Engineer: The target is the bacterial endoribonuclease YbeY: MAHNGTYTPLYDIIDAPDSLDRVALERALIYILQDLEEKPCLFTIKFTDDTEIQQLNKDFRGKDKPTNVLSFPNDSEDYLGDIAISIDTIKREAEEQGKPYEHHTLHMIIHGFLHLLGFDHIDDDEAEEMESFEIAVLQEIGIKNPYI

The starting minibinder is: MTENEKIVLRKYQRKMAALKPIEDAVDAGDMELAEEDRIELGWQKRMYERITELLMYAIESGRPIN

Here is the predicted structure of the unmutated complex.
Amino acid sequence: MAHNGTYTPLYDIIDAPDSLDRVALERALIYILQDLEEKPCLFTIKFTDDTEIQQLNKDFRGKDKPTNVLSFPNDSEDYLGDIAISIDTIKREAEEQGKPYEHHTLHMIIHGFLHLLGFDHIDDDEAEEMESFEIAVLQEIGIKNPYI
Amino acid sequence: MTENEKIVLRKYQRKMAALKPIEDAVDAGDMELAEEDRIELGWQKRMYERITELLMYAIESGRPIN
Repeated sequence: MAHNGTYTPLYDIIDAPDSLDRVALERALIYILQDLEEKPCLFTIKFTDDTEIQQLNKDFRGKDKPTNVLSFPNDSEDYLGDIAISIDTIKREAEEQGKPYEHHTLHMIIHGFLHLLGFDHIDDDEAEEMESFEIAVLQEIGIKNPYI
Repeated sequence: MTENEKIVLRKYQRKMAALKPIEDAVDAGDMELAEEDRIELGWQKRMYERITELLMYAIESGRPIN
């Protein structure tokens, strides 16, 4: 039963790692949608590996290398889009940066979701705005500022 | 248009063609998919449609994908 009557975002997850804190994820997504006054939209997150995400990065972006997250926004109001996340890259980055894998995973999901909603970081002002919002969302779920 | 873009387009066109019999069987009621398989099929279809549209636009316009 919904404890406070908050509408739950609708999304699918393919191959979620067992360590994914789905309660924290749901809280972050609700916070974002409520703060932006956006209605809940359908989207899908696929967790995958460096091999598949490198192929996607090459085919869609012309970059033949792994990356942590790719977002594929839709033009439709009914389906927001899709997010691909490499578990391999996230583990490597979390180790390199000295942060918990679980926290880095949630950050990358939030980052990808904001891109589906139309956030961008093409210039310095946009990057600061997007990063500031990411910090606020992560703090809401008890995760320290990842941009120290 | 580069030869690599043509190769990638043909790859995804084959992948989409391979999904068609499955989609037809589900639509006709001849096959029932588990929820996990339906979600994966949906993701694959959306990805293949996206990349095919992108590549065909690049070919028609003469602009590379970036």

How does it sit?

Analyst: Structures and binding outcomes here are all computed, never measured. The binder's first helix meets target D59 through V8, K11 and Y12. On its second, I39 and W43 lie against target I14, E40 pairs with K46, and R46 and R50 pair with D82. Binder M47, R50, I51 and L54 surround target F60.

Engineer: Describe the change in predicted affinity from E40L with R50Y.

Analyst: It holds about steady, so neither is kept. L40 rests against target K46 without the salt bridge. Y50 keeps arginine's packing on target F60 and F72, and hydrogen-bonds to N74 and D82. A gain and a loss may cancel.

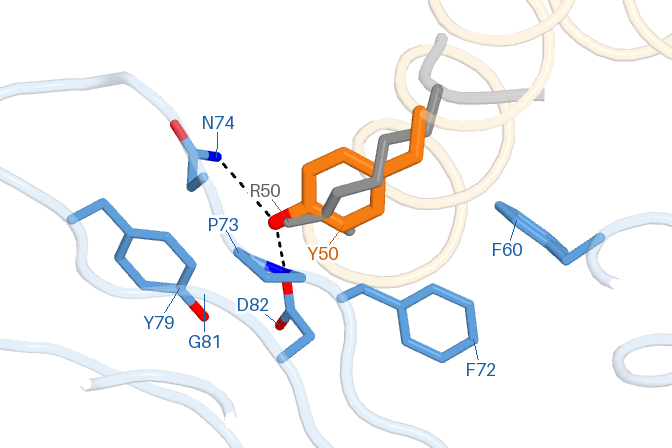
R50Y near target F60, F72 and D82, with the old side chain gray, the new orange and target residues blue. These views use one predicted model apiece and draw its polar contacts as dashes; the text follows the consensus of the predictions, so the two can differ.

Engineer: Which binds more tightly, the Y12L variant or the starting design?

Analyst: The starting design, by prediction. Leucine cannot make tyrosine's hydrogen bond to target D59 and loses the packing too. Binder K11's salt bridge there also goes.

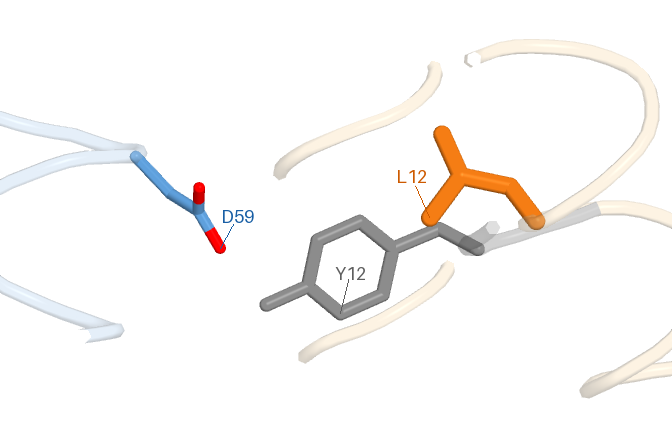
Y12L beside target D59.

Engineer: If I introduce K15M, I22Y and R50Y, does binding go down?

Analyst: No, predicted binding goes up, making this the current lead. Y50 again packs and hydrogen-bonds, now also to the backbone of target F72. M15 and Y22 make no lasting target contact, but the first helix engages differently: I7 and R10 meet target D59, K11 reaches F60, and Y12 lets go. No single swap can take the credit.

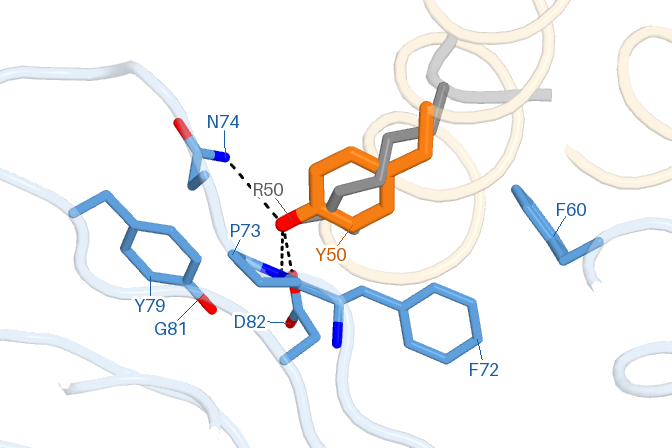
R50Y among target F60, F72, N74 and D82.

Engineer: What does Y50T do to predicted affinity?

Analyst: It falls sharply. Threonine only grazes target P73 and N74, apparently too short to reach the aromatic rings and D82. The first helix also reverts to its earlier contacts.

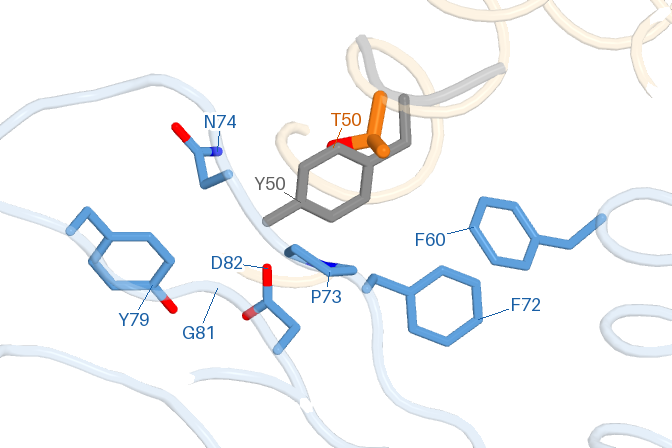
Y50T with target F60, F72, P73, N74 and D82.

Engineer: Which binds more tightly, Y22W or the current lead?

Analyst: The lead is predicted to. Neither ring holds onto the target, yet with tryptophan the contacts of binder I7 and R10 give way to those of V8 and Y12. Position 22 may influence how that helix sits.

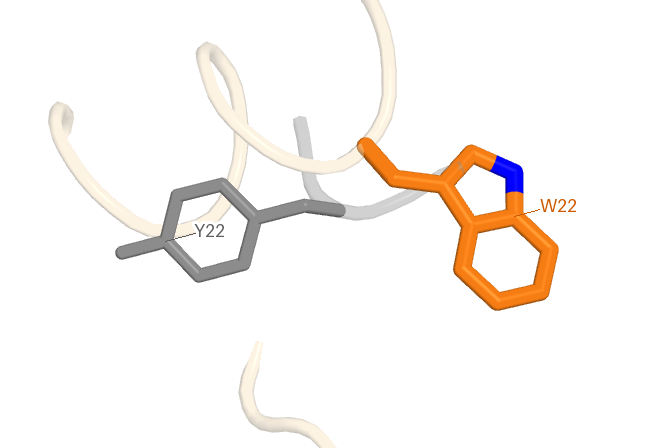
Y22W, with the old binder laid onto the new pose and no target residue close enough to draw.

Engineer: If I introduce E40S and R46P, does binding drop?

Analyst: Yes, steeply in the prediction, and no reliable pose emerges. Binder E40 had paired with target K46, while R46 paired with D82 and hydrogen-bonded to T44 and Y79. Both charges vanish, and proline probably disrupts the helix.

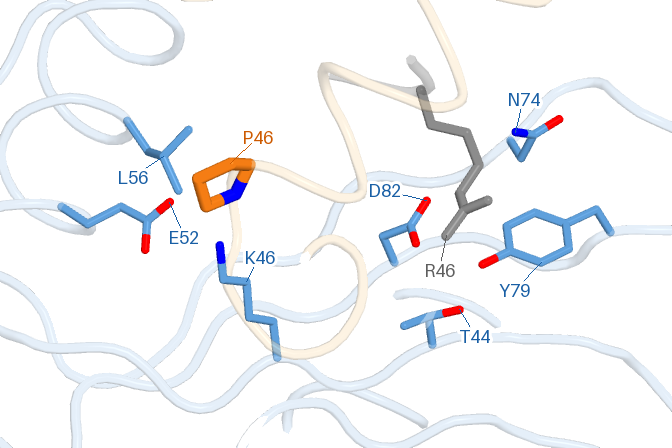
R46P laid onto the earlier pose, near target T44, Y79 and D82.

Engineer: Describe the predicted effect of I51L with L54G.

Analyst: Affinity falls and the pose shifts. L51 still touches target F60, but glycine gives up L54's contact with it. Lost nonpolar cover and a floppier helix are plausible causes, though the swaps aren't separated.

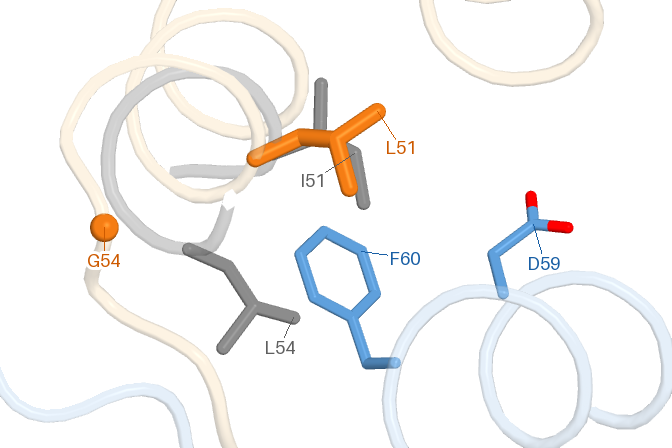
I51L and L54G beside target D59 and F60.

Engineer: How does a variant with Q44I, R46L and M47Q compare with the lead?

Analyst: The lead is favored by far, and the model cannot place the variant with confidence. Binder Q44 hardly touched the target. Leucine removes R46's polar bonds, and glutamine puts a polar group where M47 lay against target F72. Either could hurt.

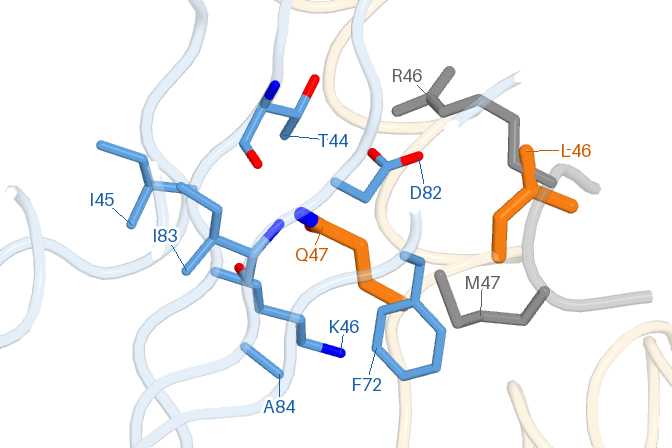
R46L and M47Q laid onto the earlier pose, near target T44, F72 and D82.

Engineer: If I introduce K11Y, does binding go down?

Analyst: No, it is predicted to rise, and this becomes the current lead. Tyrosine trades the salt bridge with target D59 for a hydrogen bond, keeps the packing on D59 and F60, and adds L56. A ring with a polar tip seems to suit this mixed surface.

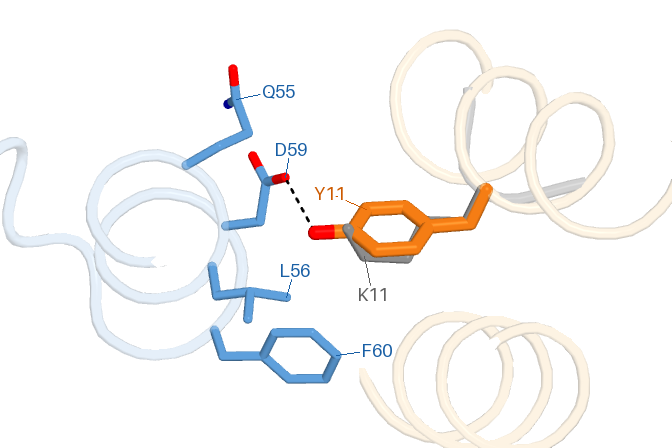
K11Y against target L56, D59 and F60.

Engineer: What happens to predicted affinity with E23L and E53K?

Analyst: It barely moves, so the lead stays. Position 23 remains off the interface. K53 gains a salt bridge to target D75, but such pairs often earn little when water competes for them.

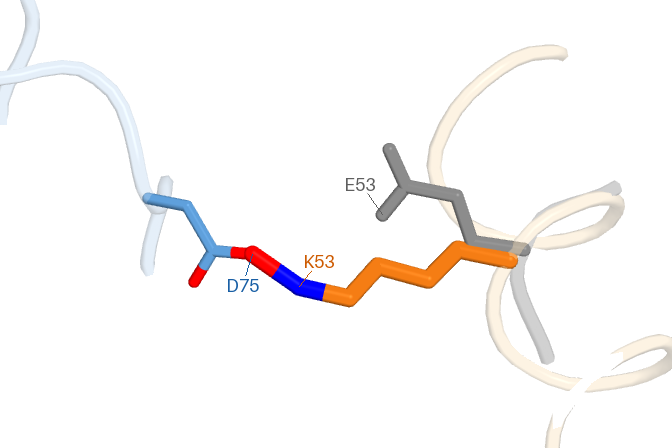
E53K beside target D75.

Engineer: Which binds more tightly, the lead or a variant with Y11K and M47K?

Analyst: The lead, by a wide predicted margin; the variant finds no dependable pose. Y11's ring is lost, but earlier designs dock with K11. That casts suspicion on K47, which brings a charge to methionine's spot against target F72.

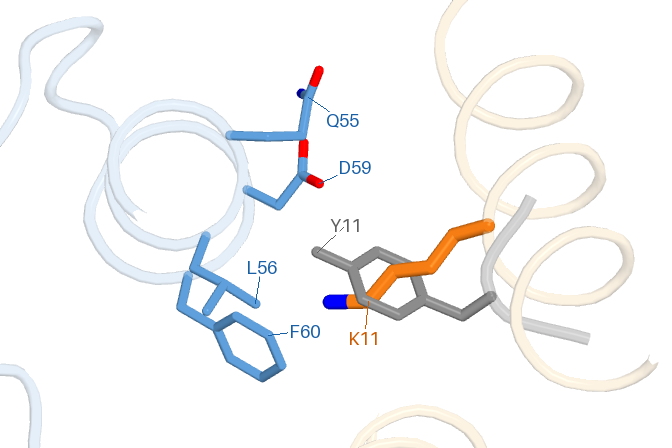
Y11K laid onto the earlier pose, near target L56, D59 and F60.

Engineer: If I introduce I39K and I59M, does binding drop?

Analyst: No, the prediction is about level, and neither is kept. K39 preserves the packing on target D12 and I14 and hydrogen-bonds to the I13 backbone. Binder R38 pairs with D12, while W43 leaves target T44. M59, in a binder loop, makes no stable target contact.

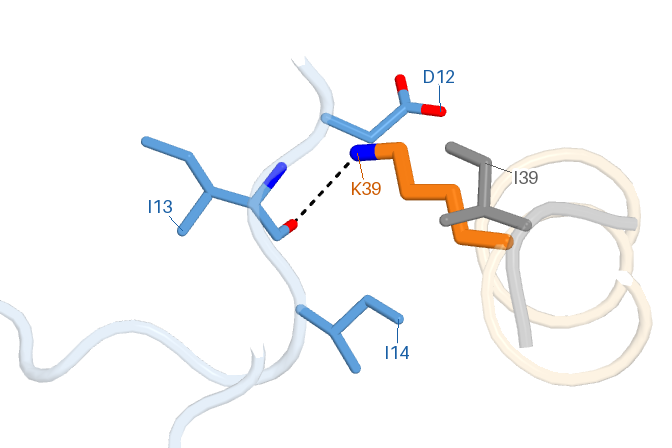
I39K beside target D12, I13 and I14.

Engineer: Describe the predicted change from I39K with A58G.

Analyst: Affinity rises, and both enter the current lead. K39 packs as before, and R38 again pairs with target D12. G58 stays off the target, but binder R63 now reaches F72 and the P73 backbone. Since I39K brought no gain alongside I59M, glycine may be helping the loop settle.

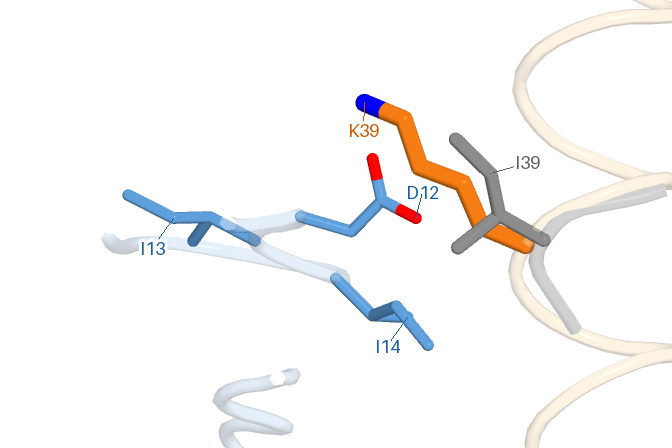
I39K with target D12, I13 and I14.

Engineer: Which binds more tightly, R10H or the lead?

Analyst: Neither; they look equivalent in the model, so R10 stays. Histidine loses the salt bridge to target D59, which suggests that pair contributes little.

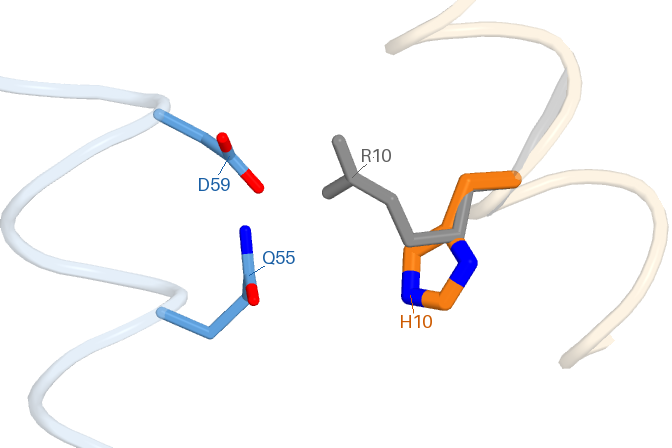
R10H near target Q55 and D59.

Engineer: If I introduce M15K and K39I, does binding go down?

Analyst: Yes, predicted binding drops heavily. I39 touches the same target residues as lysine, and position 15 still has no lasting contact. However, binder I7 and R10 lose target D59 to V8 and Y12, and Y11 loses L56. M15 may support the first helix's placement, though it isn't tested alone.

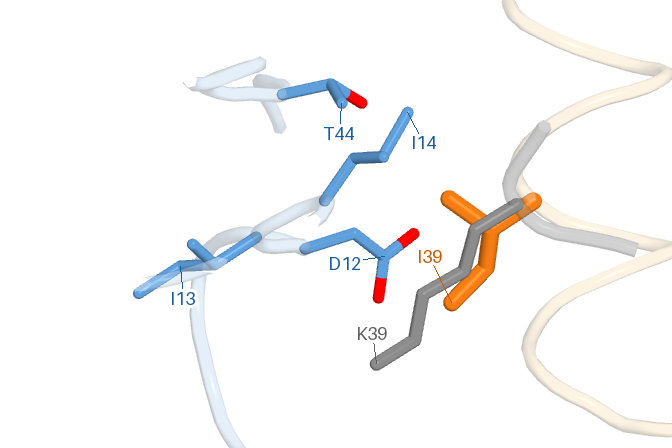
K39I near target D12, I14 and T44.

Engineer: What do R46L and Y50A do to predicted affinity?

Analyst: It falls. L46 still packs on target Y79 and D82 but forms no polar bonds, and A50 touches only F60. Binder R63 also loses F72, P73 and D75. A pose survives with L46, hinting that M47Q contributed to the earlier triple swap's collapse.

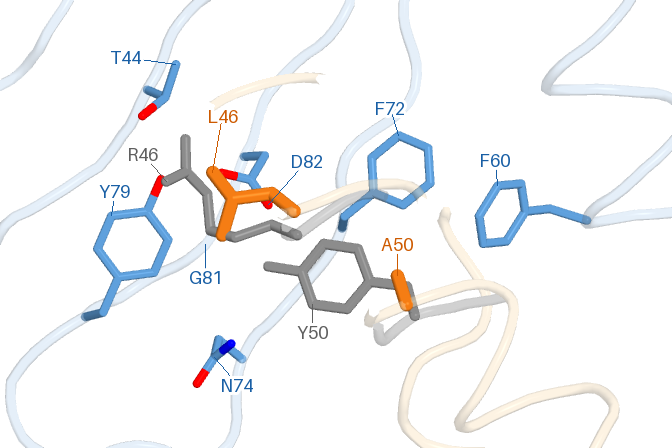
R46L and Y50A near target F60, F72, Y79 and D82.

Engineer: Which design comes out best overall?

Analyst: The one carrying K11Y, K15M, I22Y, I39K, R50Y and A58G. It is predicted to bind far better than the start, with a confidently modelled interface.

Its sequence is: MTENEKIVLRYYQRMMAALKPYEDAVDAGDMELAEEDRKELGWQKRMYEYITELLMYGIESGRPIN

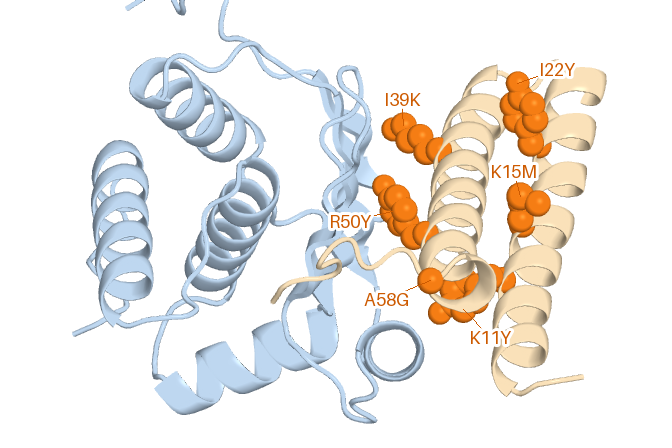
The final complex, target pale blue and binder pale orange, with side chains that differ from the start as orange spheres.

Engineer: So what does this target want from a binder?

Analyst: The predictions favor nonpolar cover over target L56, F60 and F72, with polar partners for D59 and D82. Tyrosines at binder positions 11 and 50 offer both, while M47, I51 and L54 supply nonpolar packing. Arginine at 46 ties together target T44, Y79 and D82, and W43 packs nearby, though it is never swapped. The binder's tail, R63 to N66, adds contacts including target F72, P73 and H115.

Away from the interface, the predictions favor M15, Y22 and G58, probably for shaping the binder, although only position 22 is tested alone. Peripheral salt bridges at 10 and 53 seem to matter little. The things to avoid are short side chains at 50, tryptophan at 22 and, judging from combined swaps, polar or charged residues at 47, proline at 46 and glycine at 54.